# A nanobody against a helical face of glutamate racemase

The surface this nanobody covers on glutamate racemase is mostly helical, with loops at its edges. Acidic side chains surround an exposed tryptophan and several aliphatic residues. All structures and binding outcomes here are a model's predictions, and none is measured.

Target sequence: MDNRPIGLLDSGVGGLTVARELLRQLPNEEIVYIGDTRRAPYGPRSREQIIAFTWDMVNFLLSKNVKMIVMACNTATAMALEIVKEELDIPVIGVILPGASSAIQKTKTNKIGVIATQASIRSDEYHKTIARKSSAIEVLSLACPKFVSIVESNEMESEIAKRVVSESLAPLVGKIDTLILGCTHYPLLRPLIQETMGKEVRLIDSGAEAVRDISVLLNYFEINAHERKEFQHCFYTTAGVNSFREIAEKWLNIGHLHIEHAEIENFNKEK

Starting nanobody: QVQLQESGGGLVQPGGSLRLSCAASGTLDNLFYAGWYRQAPGKERELVASITRKGTTNYAESVEGRFTISRDNVKNTLYLQMNSLKPEDTAMYYCRDLRRNSWGQGTQVTVSS

The two are predicted to dock like this:
């Protein structure tokens, strides 16, 4: 039993969808969340930038004495997971393998789509992960760079959002039976994605699948939290606290979250 | 605590080579996941190359094939071999232990005719 928090990292606010699932599925677990909102978005960033930024967040979470690190960001998982796992003595889990494994189990036609950021698609990590587990599955990958901005501008119900989602997903329509939502923002567009893809296409939320794997790992290592009367989740952002609070309290449907600004870019030549 | 000291910078002609060294010292002088960053005037500091304790490497696209990172775990020293240098490689180069979040003071590399 271990009451130390689980650390969640994300490039911005999208990882809150993973935090929401963790709070729902594992109510005894305390979380510490860091969103690198000042340097978001990560999708257009280079591999070396994403690795460096991810290490800044990892070091921040380690300073909070976490028992496990969850890369709640598909892009950070694709680029940095294996490097970080190799260097740490605590469990580190990402969102790609859980999403891929669920899609493999659920496809009936062996035709899986993956939508993600440009960086995540360039890494090819979803395709590689699926191919290692099954050679029979056809994977169609598609970068959807406009989806993050729609979600973060809170325009998910606009006519522009409906058109952008429909146009972006057109290459996949009629070609797959299972679609991996390979970015943590994308579950918030689920109604539009489902409408475009049709009711017969199963949508896989990679973040929700990751939380199921977190539960298994907590049991395996015997580091589950005790049932407790009270503890406090802590959320950190590298940009403005007020804008982060507005999004976080809305998406989590929780008032009065403990939210702080964090400086995680480590300087040299100065203090 | 670890202290990092870079050396090996200097002035070189285009197409030339330099080898940077970063020596770790102090009470905890083992290097963990370590790398080289650079910062050109007016630009953000960028990760150029990194290496794990087991020797797994990663390179920025702009230097891949020209730069080679390596380490000596006995001497606790990190190296960057820079070949086929270009004027755009001109920058201050910094050593970092990313696990410990420790930085060196930097060494200047200038590629100029």
């Amino acid at each position: 039993m271990d009451n130390r928090p689980i650390g969640l990292l994300d490039s911005g606010v999208g990882g809150l969808t993973v935090a929401r699932e963790l709070l729902r599925q594992l109510p005894n677990e305390e979380i510490v969340y860091i969103g690198d909102t000042r340097r978001a978005p990560y999708g257009p960033r280079s591999r070396e930038q994403i690795i460096a930024f991810t290490w800044d967040m990892v070091n921040f979470l380690l300073s909070k004495n976490v028992k496990m690190i969850v890369m709640a960001c598909n892009t950070a998982t694709a680029m940095a997971l294996e490097i970080v796992k190799e260097e740490l003595d605590i469990p580190v889990i990402g969102v790609i393998l859980p999403g891929a494994s669920s899609a493999i189990q659920k496809t009936k036609t062996n035709k899986i789509g993956v939508i993600a950021t440009q960086a995540s698609i360039r890494s090819d990590e979803y395709h590689k992960t699926i191919a290692r587990k099954s050679s029979a599955i056809e994977v169609l990958s598609l970068a959807c760079p406009k989806f993050v901005s729609i979600v973060e501008s809170n325009e998910m119900e606009s006519e522009i959002a409906k058109r952008v989602v429909s146009e972006s997903l057109a290459p996949l329509v009629g070609k797959i039976d299972t679609l991996i939502l390979g970015c943590t923002h994308y579950p918030l567009l689920r109604p539009l994605i489902q409408e475009t893809m049709g009711k017969e296409v199963r949508l896989i939320d990679s973040g929700a699948e990751a939380v199921r794997d977190i539960s298994v790992l907590l049991n395996y290592f015997e580091i589950n939290a005790h049932e407790r009367k009270e503890f406090q989740h802590c959320f950190y952002t590298t940009a403005g606290v007020n804008s982060f609070r507005e999004i976080a309290e809305k998406w989590l449907n929780i008032g009065h979250l403990h939210i702080e600004h964090a400086e995680i870019e480590n300087f040299n030549k100065e203090k | 605590q670890v202290q990092l000291q870079e050396s090996g910078g200097g002035l070189v002609q285009p197409g030339g080579s330099l080898r940077l060294s970063c020596a770790a010292s102090g009470t905890l002088d083992n290097l963990f996941y370590a790398g080289w960053y650079r910062q050109a005037p007016g630009k953000e500091r960028e990760l150029v190359a990194s290496i794990t304790r087991k020797g797994t490497t990663n390179y920025a696209e702009s230097v891949e094939g020209r730069f080679t990172i390596s380490r000596d775990n006995v001497k606790n020293t990190l190296y960057l071999q820079m070949n086929s240098l270009k004027p755009e490689d001109t920058a201050m180069y910094y050593c970092r232990d990313l696990r410990r979040n420790s930085w060196g003071q930097g060494t200047q590399v200038t590629v100029s005719s």

Numbering runs sequentially along each chain, without an antibody scheme. Every substitution is in the nanobody, and each mutant is compared with the reference, the best design so far.

## Phe33 and Lys56

With phenylalanine in place of Tyr33 and lysine in place of Thr56, the mutant is less likely to bind, by the model. Tyr33, in CDR1, lies against the target's Ile51, Trp55, Ile83 and Glu87, while Thr56, in CDR2, only grazes target Glu86. The mutant has no reliable pose. Losing the tyrosine hydroxyl may matter, but the substitutions are not separated.

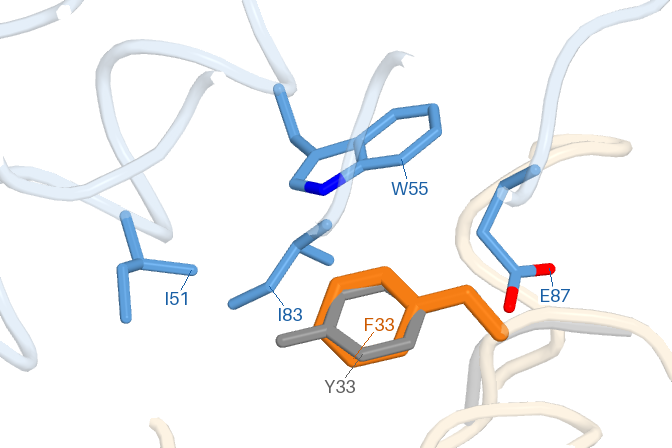
Phenylalanine in place of Tyr33 near target Ile51, Trp55, Ile83 and Glu87, with the old side chain gray, the new one orange and target residues blue. Each close-up shows one of several predicted models, with close polar atoms joined by dashes; the text counts only contacts that most of the models share.

## Trp33 and Arg54

Tryptophan in place of Tyr33, with arginine in place of Lys54, lowers the predicted chance of binding. Lys54, in CDR2, rests on target Glu86, and arginine preserves its charge. The larger ring at 33 may fit poorly, though the model offers no dependable complex to check.

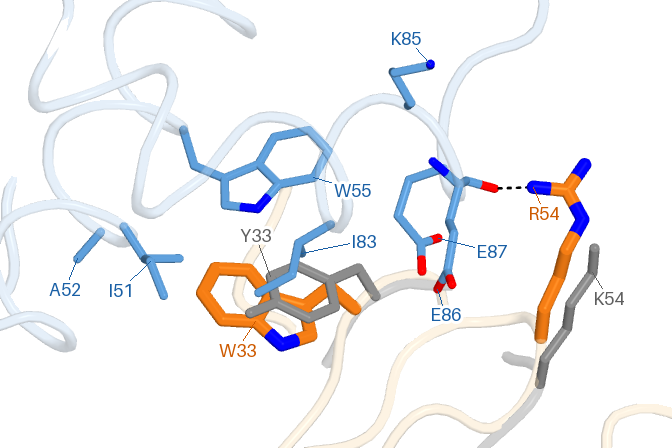
Tryptophan and arginine in place of Tyr33 and Lys54, near target Trp55, Glu86 and Glu87.

## Thr99 and Leu101

Threonine in place of Arg99 and leucine in place of Asn101, both in CDR3, make binding less likely in the model. Arg99 hydrogen-bonds to the backbone of target Glu87, and Asn101 touches target Asn266. The mutant's placement is uncertain, perhaps because threonine cannot reach as far as arginine.

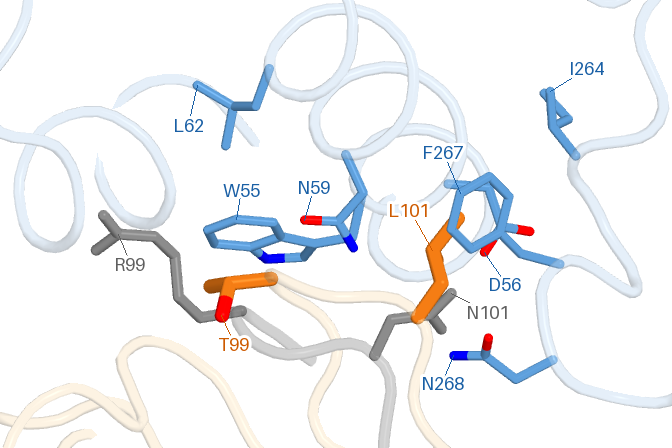
Threonine and leucine in place of Arg99 and Asn101, near target Trp55, Asn59 and Phe267.

## Asp53 and Arg98

The model judges aspartate in place of Arg53, with arginine in place of Leu98, less likely to bind. Arg53, in CDR2, forms a salt bridge with target Glu87, and Leu98, in CDR3, lies on target Trp55. No convincing pose emerges. Either reversing the first charge or charging a hydrophobic contact could be responsible.

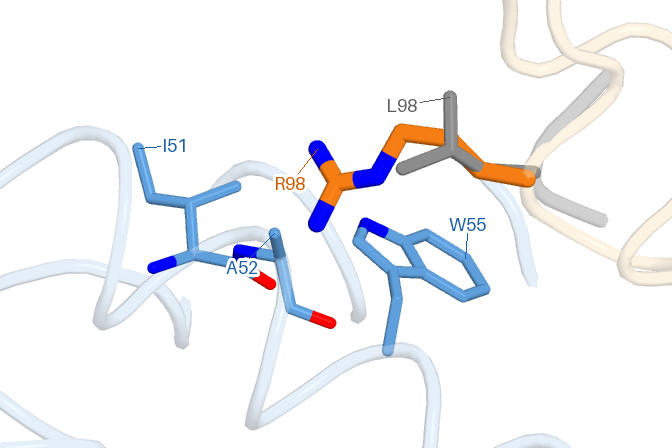
Arginine in place of Leu98, overlaid on the earlier pose near target Ile51, Ala52 and Trp55.

## Met52 and Ala96

Methionine in place of Thr52 and alanine in place of Arg96 reduce the modelled likelihood of binding. Thr52, in CDR2, hydrogen-bonds to target Glu86, and Arg96, in CDR3, pairs with target Asp56. Neither new side chain can supply those polar interactions, which may explain why the pose becomes unreliable.

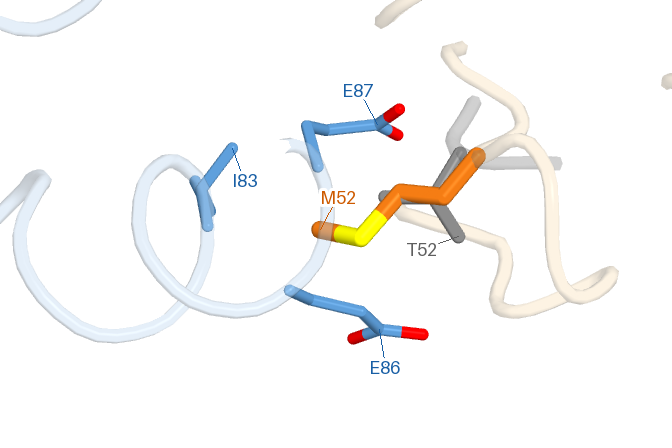
Methionine in place of Thr52, near target Ile83, Glu86 and Glu87.

## Gly53 and Tyr96

A mutant with glycine in place of Arg53 and tyrosine in place of Arg96 is less likely to bind, the model predicts. The charges that pair with target Glu87 and Asp56 disappear together, plausibly a costly loss on an acidic surface. The model cannot settle on a pose, and the starting design remains the reference.

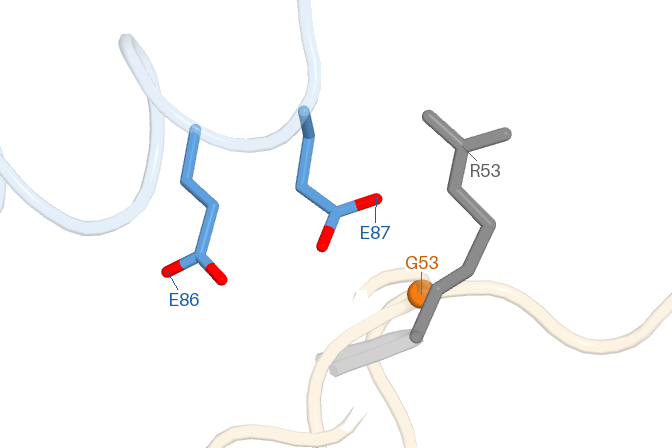
Glycine in place of Arg53, near target Glu86 and Glu87.

## Thr98

Threonine in place of Leu98 makes the nanobody more likely to bind, by the model, and this mutant becomes the reference. Leucine contacts target Trp55 and, through its backbone, target Asn59. The smaller threonine sits against target Ala52 instead, and the whole pose shifts.

Binder Tyr33 leaves target Trp55 and gains a hydrogen bond to target Glu48. Binder Phe32 meets target Glu87, and the backbone of binder Arg99 takes over the bond to target Asn59. The benefit may come from this rearrangement more than from threonine's own contact.

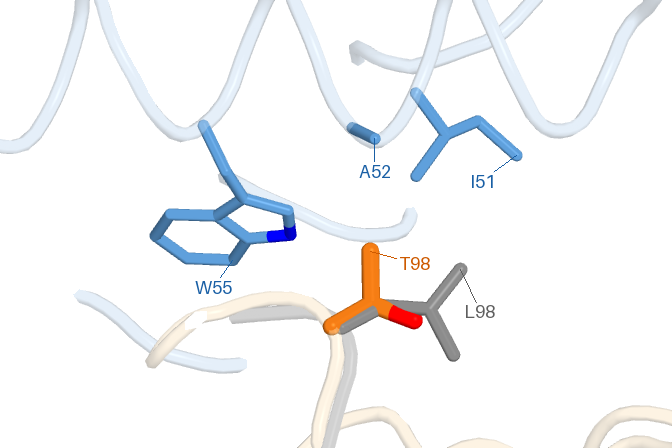
Threonine in place of Leu98 near target Ile51, Ala52 and Trp55, with the old binder overlaid on the new pose.

## Pro53 and Asp58

With proline in place of Arg53 and aspartate in place of Asn58, predicted binding becomes far less likely. In the shifted reference, Arg53 only brushes target Glu86 and Glu87, while Asn58, also in CDR2, rests on target Arg47. The mutant lacks a trustworthy pose. Proline might distort the loop, or aspartate might be repelled by nearby target Glu48.

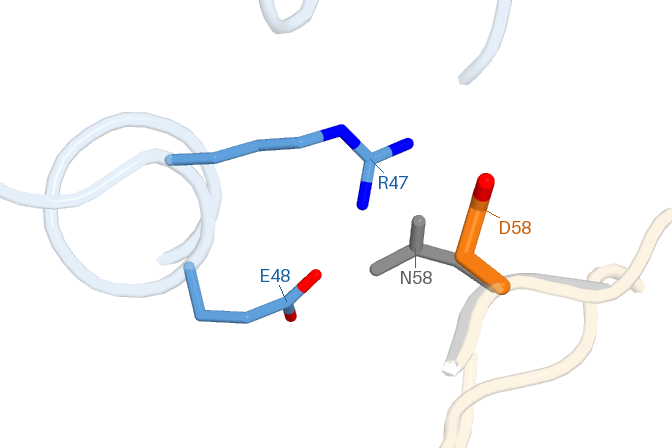
Aspartate in place of Asn58, overlaid on the earlier pose near target Arg47 and Glu48.

## Lys50 and Arg58

Lysine in place of Ser50 and arginine in place of Asn58 sharply lower the modelled chance of binding. Ser50, in CDR2, hydrogen-bonds to target Glu48, and Asn58 adjoins target Arg47. No clear placement survives. Lysine may crowd a space suited to serine, and the new arginine would face a like charge.

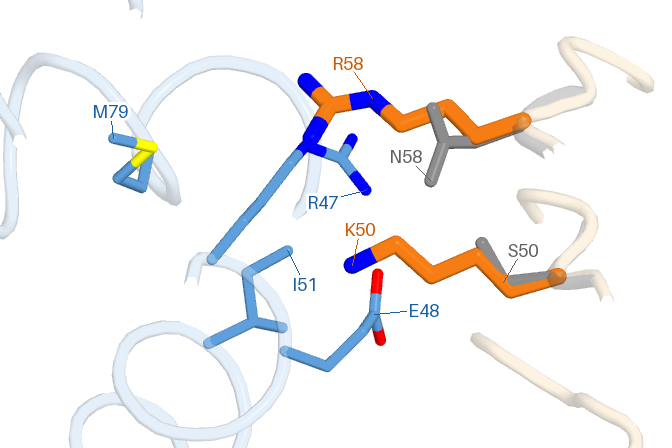
Lysine and arginine in place of Ser50 and Asn58, overlaid on the earlier pose near target Arg47 and Glu48.

## Ile99

Isoleucine in place of Arg99 leaves the mutant far less likely to bind, by the model. In the reference, this arginine lies on target Trp55, forms a salt bridge with target Glu87 and hydrogen-bonds to that residue's backbone. This substitution alone leaves the model without a reliable pose. Together with the threonine result, it suggests that position 99 needs a long, positive side chain.

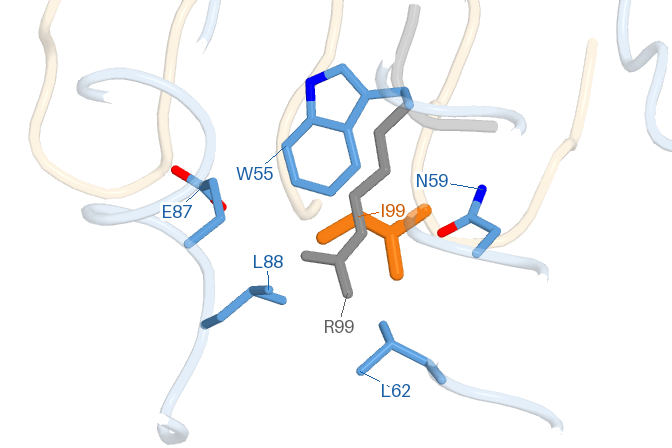
Isoleucine in place of Arg99, near target Trp55, Asn59, Glu87 and Leu88.

## Phe33 and Lys96

Phenylalanine in place of Tyr33, with lysine in place of Arg96, makes binding much less likely in the prediction. Tyr33 now hydrogen-bonds to target Glu48, whereas Arg96 scarcely reaches target Ala52. The mutant's pose is unresolved. The missing hydroxyl is a reasonable suspect, although lysine may contribute.

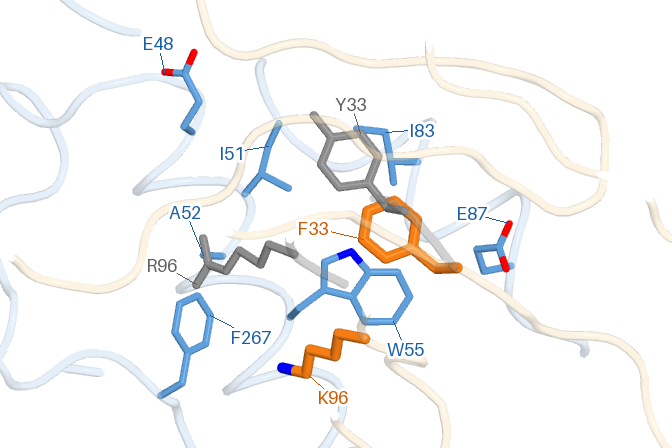
Phenylalanine and lysine in place of Tyr33 and Arg96, near target Glu48, Ile51, Ala52 and Ile83.

## Pro53 and Pro54

The model rates proline in place of both Arg53 and Lys54 far less likely to bind, and finds no firm pose. Lys54 rests on target Glu86, with Arg53 barely in contact. Consecutive prolines restrict the backbone and remove its amide hydrogens, so CDR2 may lose its shape.

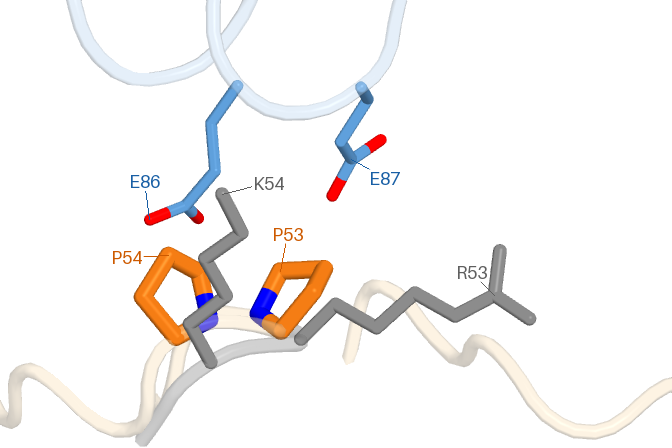
Prolines in place of Arg53 and Lys54, overlaid on the earlier pose near target Glu86 and Glu87.

## His32 and Phe98

Histidine in place of Phe32 and phenylalanine in place of Thr98 raise the predicted chance of binding, giving a new reference. In CDR1, His32 hydrogen-bonds to target Glu87, which Phe32 merely touches. Phe98 lies on target Trp55, whereas Thr98 meets target Ala52.

The pose shifts again. Binder Tyr33 returns to target Trp55 and gives up its bond to target Glu48, while framework Tyr37 regains target Ala52. A polar group beside a carboxylate and a ring against tryptophan both make chemical sense, but their contributions cannot be separated.

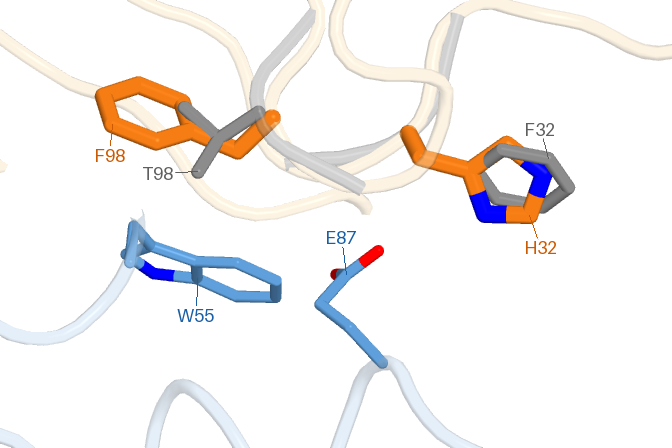
Histidine and phenylalanine in place of Phe32 and Thr98, near target Trp55 and Glu87, with the old binder overlaid on the new pose.

## Glu54 and Lys99

With glutamate in place of Lys54 and lysine in place of Arg99, the mutant is more likely to bind, by the model, and becomes the reference. Lys99 keeps arginine's hydrogen bond to the backbone of target Glu87 and its salt bridge with target Asp89, consistent with a need for length and charge. Binder Arg96 gains a hydrogen bond to target Asn59. Glu54, however, puts a negative charge beside target Glu86, so it may simply be tolerated.

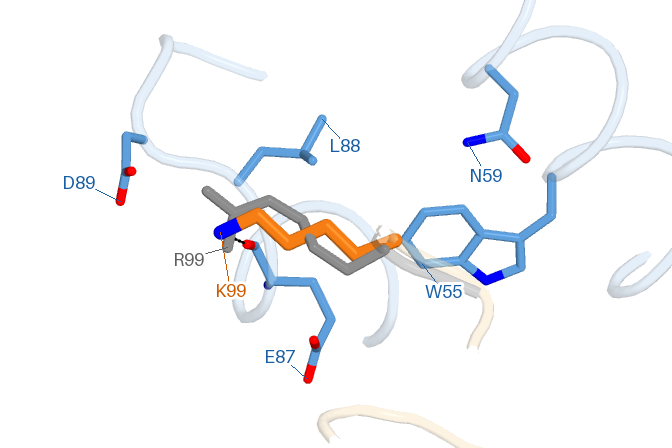
Lysine in place of Arg99, near target Glu87, Leu88 and Asp89.

## Lys56 and Leu100

Lysine in place of Thr56 and leucine in place of Arg100, in CDR3, make predicted binding more likely, and both are carried forward. Neither position holds a steady target contact before or after. Binder His32 even loses its bond to target Glu87, and Lys99 its salt bridge with target Asp89. The contacts do not explain this gain.

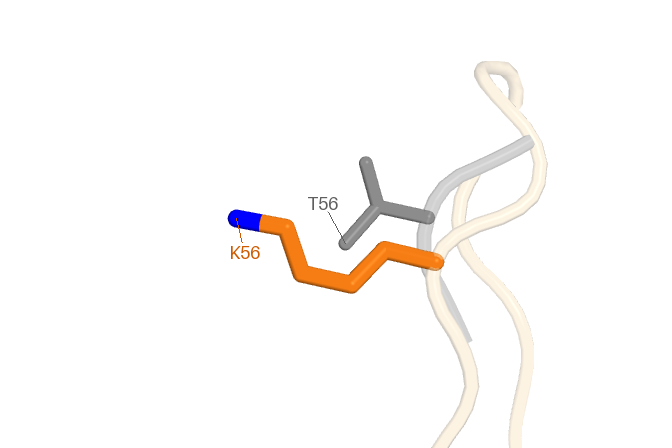
Lysine in place of Thr56, with no target residue close enough to draw.

## Pro59 and Pro98

Proline in place of both Tyr59 and Phe98 gives a mutant far less likely to bind, according to the model. Tyr59, in CDR2, only skims target Glu48. Phe98 covers target Trp55 and makes a backbone hydrogen bond to target Asn59. No credible pose remains, perhaps because the ring is lost or because either proline bends its backbone unfavorably.

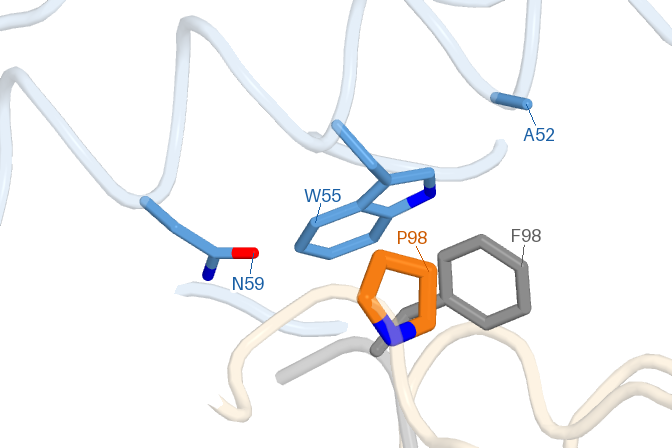
Proline in place of Phe98, overlaid on the earlier pose near target Ala52, Trp55 and Asn59.

## What the predictions favor

The best design carries His32, Glu54, Lys56, Phe98, Lys99 and Leu100. By the model, it is far more likely to bind than the starting nanobody, and its interface is predicted with confidence.

Final nanobody: QVQLQESGGGLVQPGGSLRLSCAASGTLDNLHYAGWYRQAPGKERELVASITREGKTNYAESVEGRFTISRDNVKNTLYLQMNSLKPEDTAMYYCRDFKLNSWGQGTQVTVSS

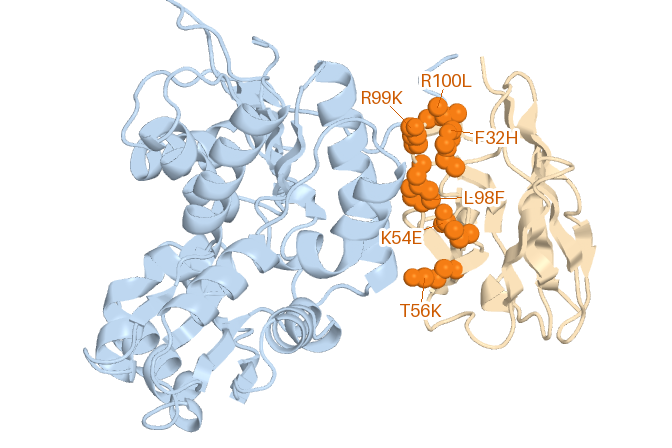
The final complex, with the target pale blue, the binder pale orange and side chains that differ from the start shown as orange spheres.

The predictions favor aromatic cover for the target's hydrophobic patch. Binder Tyr33 lies on target Ile51, Trp55 and Ile83, and Phe98 shares that tryptophan, although threonine at 98 also serves in a shifted pose. The framework extends the interface, with Tyr37 and Leu47 on target Ala52, Arg45 and Trp103 on target Phe267, and Glu44 paired with target Arg38.

Around the patch, the model prefers well-placed polar groups: arginine at binder position 96 for target Asp56 and Asn59, lysine or arginine at 99 for target Glu87, and asparagine at 58 for target Arg47. Positive charge is not needed everywhere, since glutamate is accepted at 54.

The clearest thing to avoid is a short, uncharged side chain at 99. Replacing Tyr33, Arg53, Asn58 or Arg96, or putting proline into CDR2 or position 98, also fares poorly in the predictions, though that evidence comes entirely from paired substitutions.